A nanobody against a tapeworm dynein light chain

The surface this nanobody covers on the dynein light chain from Eucestoda consists of one face of a helix, a short strand beside it, and the segment leading in from the N-terminus. The helix mixes charged side chains with small alanines, while the strand and the loop before it present valines and exposed backbone.

Target sequence: MNRKDSGSDSDSGMKVNVRSSDMPEAQQKEAAKVIAEALSIHTKETQVAKTIKSHFDEKYGRAWHCIVGKHFAGYVTHEQNTFMHAHIGNVSVMLFKTSS

Starting nanobody: QVQLVETGGGLVQTGGSLRLSCKASGRTSSIKITGWFRQAPGKERDFVAKINRSGGSTTYADSVKGRFTISRDNASNMVYLLMNNLKPEDTAVYYCAAEDIELNNTISPEFYDYWGQGTQVTVSS

In silico complex, binder last:
């Protein structure tokens, strides 16, 4: 494997497509960055979900929930301004907060 | 940590052409999307065009489709906006903007954290 610190060869695979969100734009951007980083680090979907959830619990307090997969539907109740559902390539991520 | 500098603005007659350049410096490898915006006096900043890091995805505002072309040269950290068939309505300060993540709907100015100081384009009749 070539050792390059540039990510230019894989740039197109990390576009985040927000399907639905009530987060403020700044928070959507933060969530998208966390999701993209987690996907670049982990191959197991459960580890991706754990990484994303843990980031948000640590920064914003409990309780955040994260679902990662290729084909799923979700219908959830969540706190205002905490929901995002996004696609990255063929992977879907749903992130939201509930009362702790 | 990224700096952007626009050049190439100026005065041009209706129907004329200009090429704007945006030079990026600093931590340029983190940039995933680069765009051009413009602001006419008394108006909000409007999206003009954007291009992703590979150059494989370009998007244009409807008002400039077919007249403007965005392109990039990663070796020089340059993004270009070729503006053909210019109209008085194109008169504005043109801004280069960049961000280290690519989302759908990255046509809002509020999405971008890195901005140049702008270059004036004036199209006379």

All the structures here are computer models, and every effect on binding is predicted from them rather than measured. Numbering runs sequentially along each chain, with no antibody scheme.

At the start, CDR3 makes most of the contacts. Binder residues 101 to 104 lie against the target's helix and its Lys15 to Val18 stretch, while CDR2 reaches target Asp11. Each round modifies the baseline, meaning the best design so far, and is compared with it.

Round 1 changes Arg53 to Asn in CDR2, and predicted binding goes down. Arg53 hydrogen bonds to target Asp11 through its backbone, which asparagine could also do in principle. The variant has no reliable modelled pose, so the contacts leave the loss unexplained. Arg53 stays.

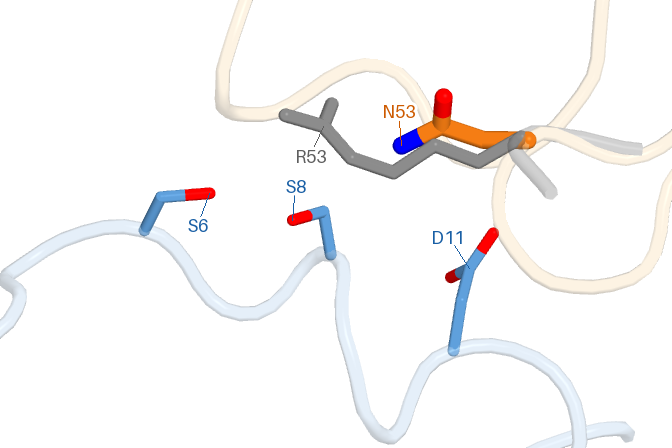
Arg53 to Asn overlaid on the baseline pose, with the old side chain gray, the new one orange, and target Ser6, Ser8 and Asp11 blue. The close-ups each come from a single predicted structure, whose polar contacts are dashed; the text goes by what most predictions agree on, which may be fewer bonds.

In round 2's Asn104 to Arg variant, predicted recognition of the target is poorer than in the baseline. This CDR3 asparagine pairs backbone to backbone with target Val16, rests against Asn17 and hydrogen bonds to the backbone of Val18. The variant cannot be placed with confidence, but a long, charged arginine plausibly fits badly where a short amide reaches the main chain. The change is dropped.

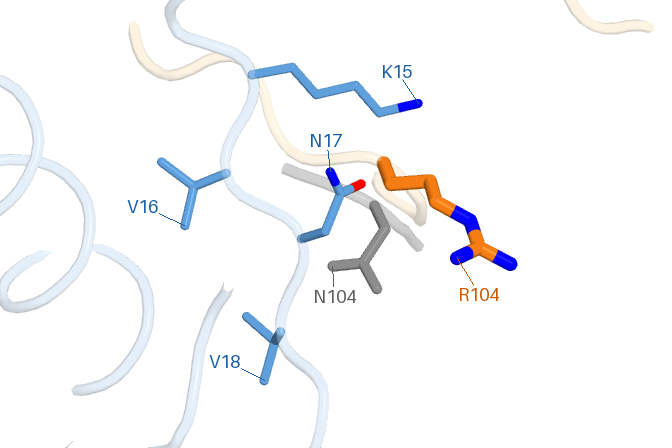
Asn104 to Arg overlaid on the baseline pose, beside target Lys15 to Val18.

The short version for round 3, which combines Ser54 to Phe, Asn104 to Leu and Ser108 to Trp: likely worse binding. In the baseline, Ser54's backbone bonds to target Asp11 and Ser108 grazes target Glu25. Leucine removes the amide at 104, and both aromatics add considerable bulk. No dependable pose emerges and no single change can be blamed, so all are set aside.

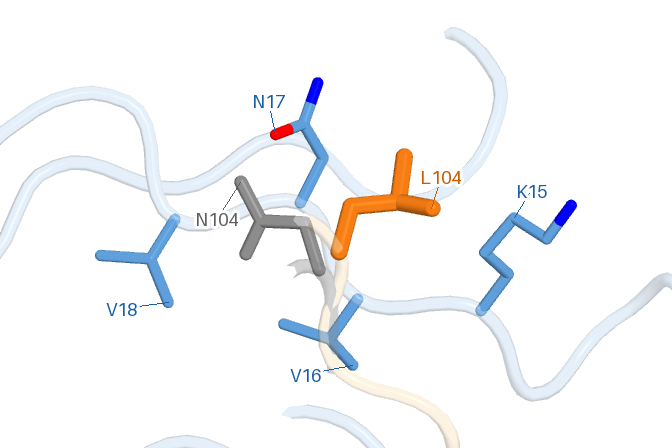
Asn104 to Leu beside target Lys15, Val16, Asn17 and Val18.

Round 4's Leu103 to Gln change is predicted to compromise affinity. Leu103, in CDR3, sits against target Val18 and Ala32, both nonpolar. The variant's placement is uncertain, though a polar amide would probably give up water there and get little back. Leucine is retained.

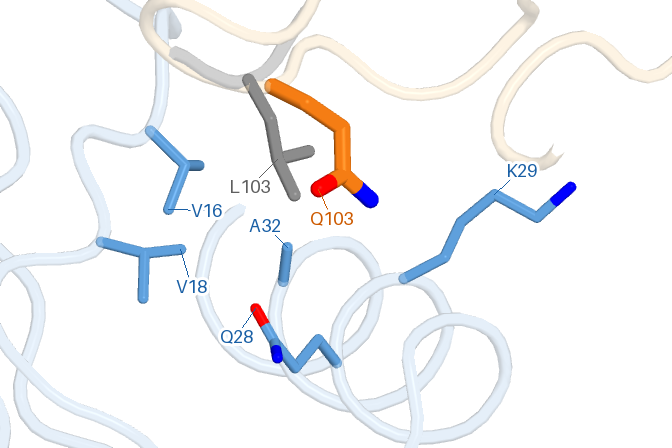
Leu103 to Gln overlaid on the baseline pose, near target Val16, Val18 and Ala32.

For Ile101 to Tyr in round 5, the model expects binding to fall. Ile101 lies along the target helix, touching Lys29, Ala32 and Lys33. Lysine's hydrocarbon stem makes a reasonable partner for isoleucine, and tyrosine may simply be too large, although there is no trustworthy pose to confirm that. The baseline stands.

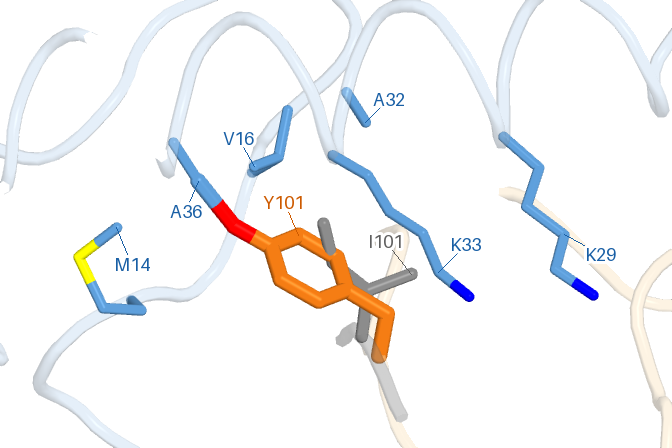
Ile101 to Tyr among target Val16, Lys29, Ala32 and Lys33.

Round 6 takes Asp100 to Glu, Glu102 to Asp and Asn104 to Asp, and computed binding goes down. Beforehand, Asp100 only brushes target Lys33, while Glu102 leans on target Lys15 and pairs with the Val16 backbone. These conservative-looking CDR3 changes leave the model without a clear pose. Their effects cannot be separated here, and none is kept.

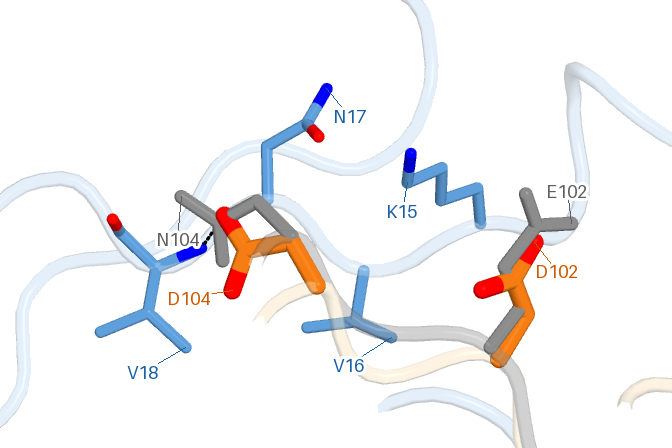
Asn104 to Asp and Glu102 to Asp alongside target Lys15 to Val18.

With Asn104 to Asp alone in round 7, modelled recognition is poorer than in the baseline. Aspartate has nearly the shape of asparagine, but it is charged and its side chain cannot donate a hydrogen bond. Losing the bond to the target's Val18 backbone is a sensible guess, though the new contacts are unresolved. Asn104 stays.

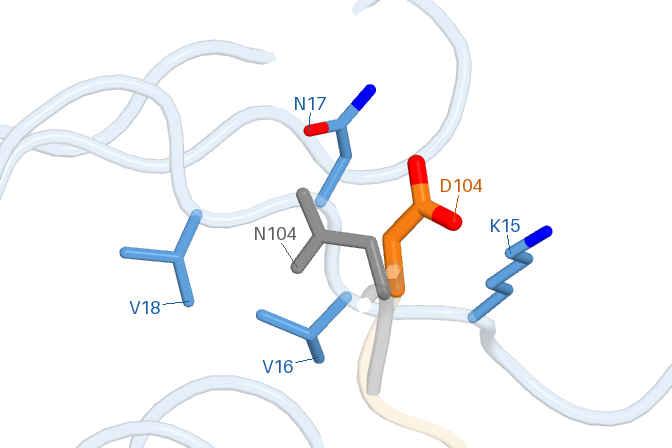
Asn104 to Asp with target Lys15, Val16, Asn17 and Val18.

The short version for round 8, Ser54 to Met: likely no change. This CDR2 position trades its backbone bond to target Asp11 for packing against Ser10, and binder Leu103 loses touch with target Val18. The gains and losses may roughly cancel, and the baseline keeps serine.

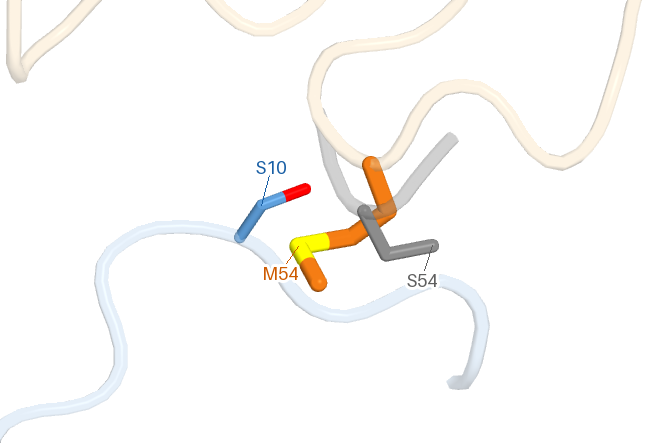
Ser54 to Met next to target Ser10.

In round 9, changing the binder's Lys32 to Leu is expected to weaken affinity. This CDR1 lysine makes only glancing contact with target Asp11, and the variant settles into no convincing pose. So light a contact does not really explain the result. The change is discarded.

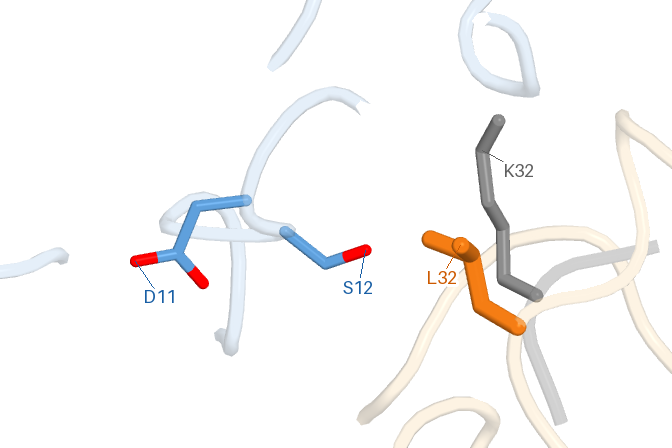
Binder Lys32 to Leu near target Asp11 and Ser12.

For Glu110 to Val in round 10, the model expects binding to rise. Glu110 in CDR3 holds a negative charge close to target Glu25, whereas valine nestles against Glu25 and Ala26. Replacing repulsion with packing is the likely benefit.

Other contacts adjust too. Binder Ile101 reaches target Val16, and Asp113 takes over the salt bridge to target Lys33 from Glu99. Glu99 also loses its packing against target Lys29, as does Leu103 against target Val18. Val110 joins the baseline.

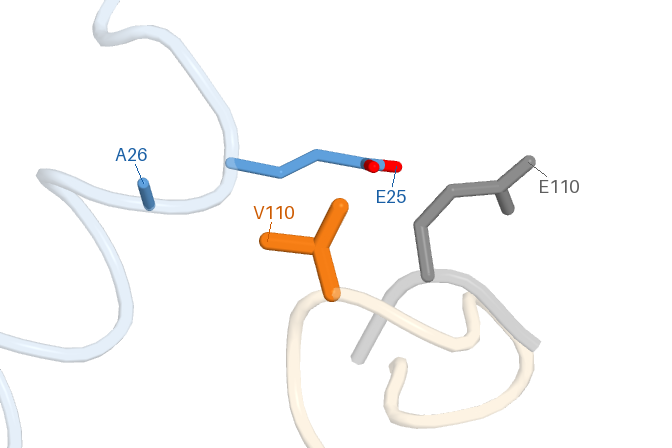
Glu110 to Val beside target Glu25 and Ala26.

Round 11 changes Leu103 to Asp, and predicted binding goes down sharply. In the current baseline, the leucine touches target Val16 and Ala32. The variant yields no reliable pose, but the result agrees with the glutamine round: this patch seems to disfavor polar groups, and burying a charge would be especially costly. Leu103 stays.

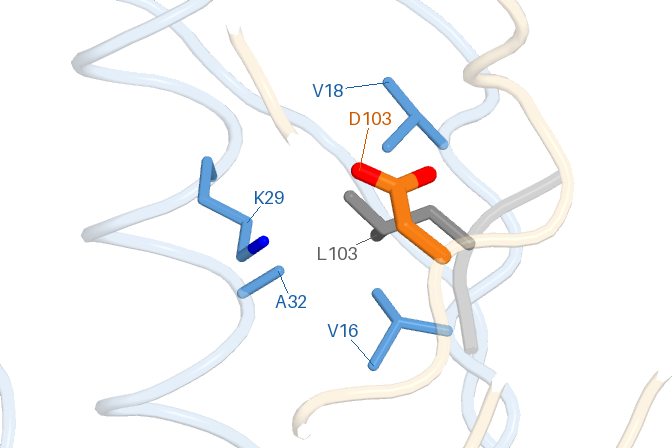
Leu103 to Asp overlaid on the baseline pose, with target Val16, Val18, Lys29 and Ala32.

In round 12's Ser108 to Thr variant, predicted recognition is improved over the baseline. By now Ser108 in CDR3 hydrogen bonds to target Glu25. Threonine keeps that bond and also packs against the glutamate, so its extra methyl probably adds contact without sacrificing the hydroxyl. Thr108 is carried forward.

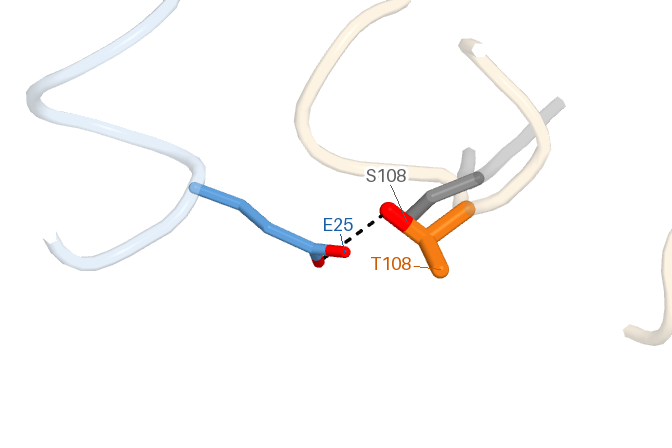
Ser108 to Thr next to target Glu25.

The short version for round 13, Glu102 to Asp: likely no change in binding. Both residues rest against target Lys15 and pair with the backbone of Val16. A bond between backbones need not depend on side-chain length, which may be why the shorter acid is tolerated. The baseline keeps Glu102.

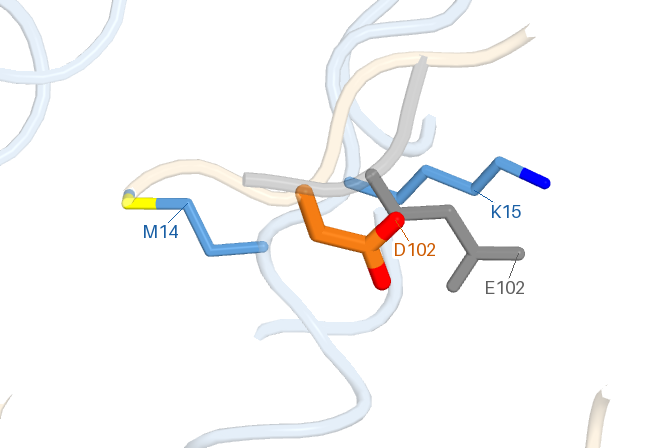
Glu102 to Asp near target Met14 and Lys15.

Round 14 combines Asp100 to Gly, Asn104 to Asp and Thr108 to Ser, which together are predicted to compromise affinity severely. Position 100 loses the salt bridge it has by now formed with target Lys33. Asp104 still touches target Asn17 and pairs with the Val16 backbone, but the bond to Val18 is gone. Ser108 keeps its hydrogen bond to target Glu25 without the packing.

New salt bridges, from binder Glu99 to target Lys33 and binder Glu102 to target Lys15, apparently fail to compensate. Earlier rounds cast suspicion on the changes at 104 and 108, but each one's share is unknown. The set is rejected.

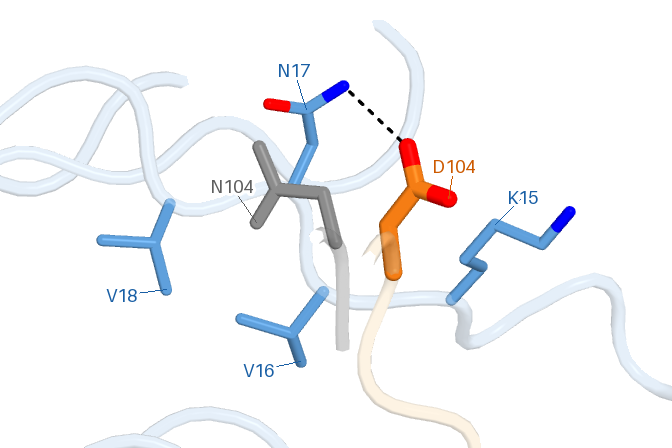
Asn104 to Asp against target Lys15 to Val18.

For Asp100 to Asn in round 15, the model expects binding to fall. The neutral amide gives up the salt bridge to target Lys33 and finds no lasting contact, while binder Glu99 picks up that lysine. The lost charge may matter, but the pose also shifts, so the bridge alone may not account for it. Asp100 stays.

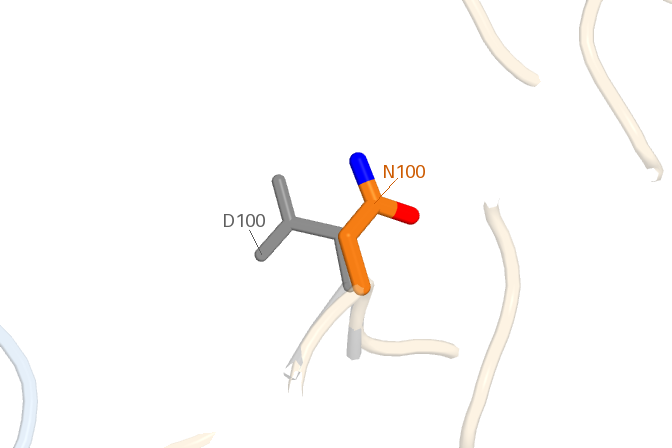
Asp100 to Asn, with the earlier binder overlaid on the new pose and no target residue near enough to draw.

Round 16 changes Glu99 to Leu, and predicted binding goes up by a large margin. Both side chains merely skim target Lys29. Elsewhere in CDR3, Val110 gains a backbone hydrogen bond to that lysine and Phe111 stops packing against it. These small shifts do not explain so large a gain, although removing an underused charge from an acidic loop might help. Leu99 enters the baseline.

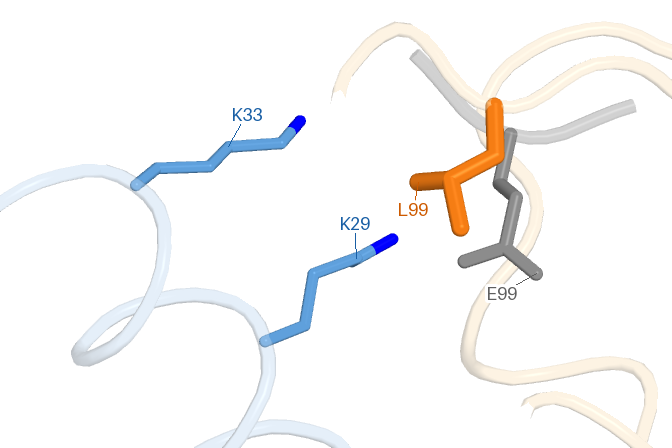
Glu99 to Leu near target Lys29 and Lys33.

In round 17's variant, with binder Lys32 to Gly, Asn52 to Thr and Glu102 to Asp, computed recognition is improved over the baseline. Glycine drops a faint contact with target Ser10, position 52 in CDR2 has no persistent contact either way, and Asp102 keeps the glutamate's contacts. Binder Leu99 now packs against target Lys29, while Asp100 loses its bridge to target Lys33.

Glu102 to Asp was neutral alone on an earlier baseline, which hints at an indirect effect from the other loops, but the credit belongs to the combination. All three are carried forward.

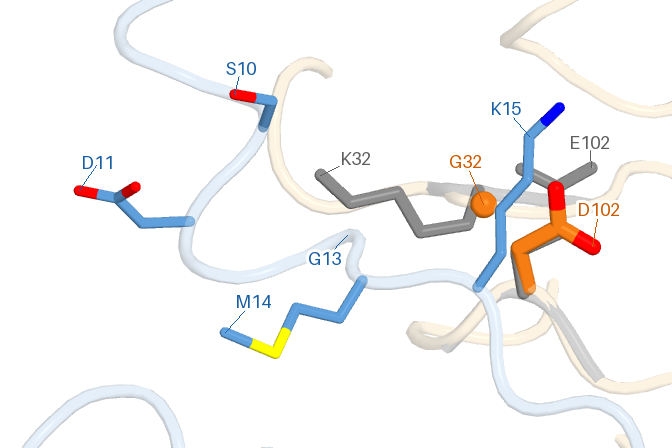
Glu102 to Asp and binder Lys32 to Gly, with target Ser10, Asp11, Met14 and Lys15.

The short version for round 18, Leu103 to Phe: likely much worse binding. The ring retains target Val16 and Ala32 and adds Val18 and Lys29, and binder Asp100 regains its bridge to target Lys33. The contacts alone would suggest a gain. Perhaps the rigid ring crowds a space that suits leucine, since touching more residues does not guarantee a better fit. Leu103 stays.

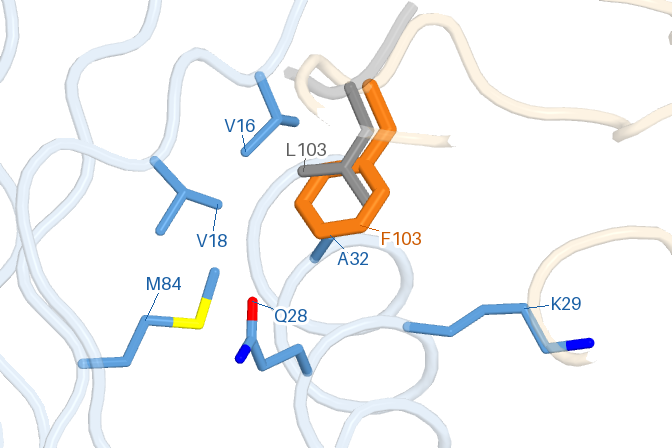
Leu103 to Phe among target Val16, Val18, Gln28, Lys29, Ala32 and Met84.

Round 19's Ser30 to Thr change is predicted to leave affinity about where it is. Neither residue at this CDR1 position holds a contact with the target, so the added methyl presumably has little to act on. The baseline is unchanged.

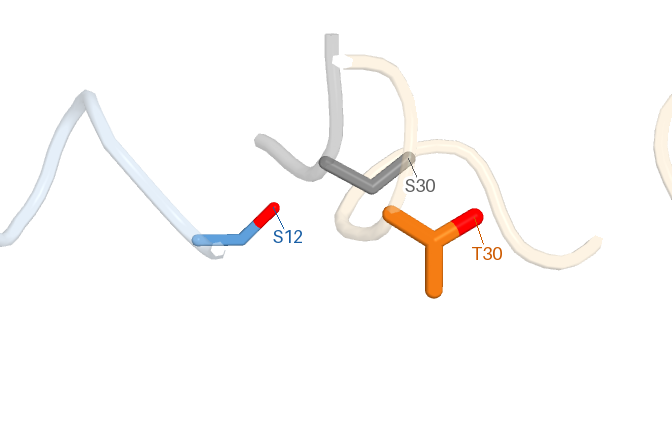
Ser30 to Thr with target Ser12.

The best design overall comes from round 17. It carries Lys32 to Gly, Asn52 to Thr, Glu99 to Leu, Glu102 to Asp, Ser108 to Thr and Glu110 to Val. Its predicted binding is far better than that of the starting nanobody, and its interface is modelled with confidence.

Final nanobody: QVQLVETGGGLVQTGGSLRLSCKASGRTSSIGITGWFRQAPGKERDFVAKITRSGGSTTYADSVKGRFTISRDNASNMVYLLMNNLKPEDTAVYYCAALDIDLNNTITPVFYDYWGQGTQVTVSS

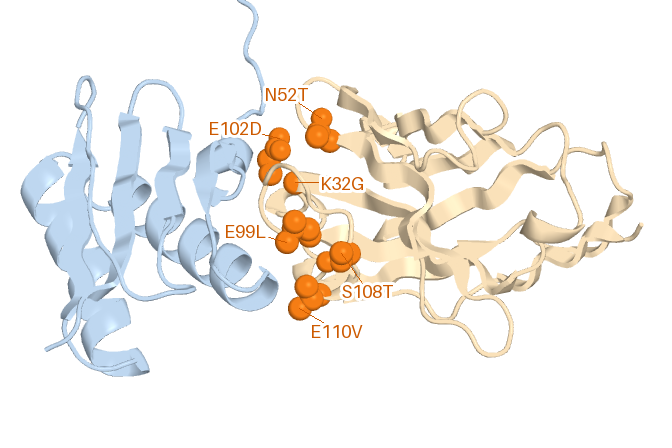
The whole final complex, with the target pale blue, the binder pale orange and the side chains that differ from the start as orange spheres.

For this target, the predictions favor an interface carried by CDR3. Along target Lys15 to Val18, they favor backbone pairing from binder positions 102 and 104, with either acid at 102 and asparagine at 104 to reach the Val18 backbone. Over target Val16 and Ala32, they favor aliphatic side chains, namely Ile101 and Leu103.

On the helix, the preferred partners are Thr108 and Val110 near target Glu25, and Leu99 against target Lys29. Binder Phe111 touches that glutamate and bonds to that lysine through its backbone, while Asp113 forms salt bridges with target Lys29 and Lys33, though neither position was varied. Aspartate is favored over asparagine at 100, even though its salt bridge comes and goes, and arginine over asparagine at 53.

The predictions argue against a negative charge at 110, polar or charged residues at 103, aromatic bulk at 101 or 103, and giving up the amide at 104.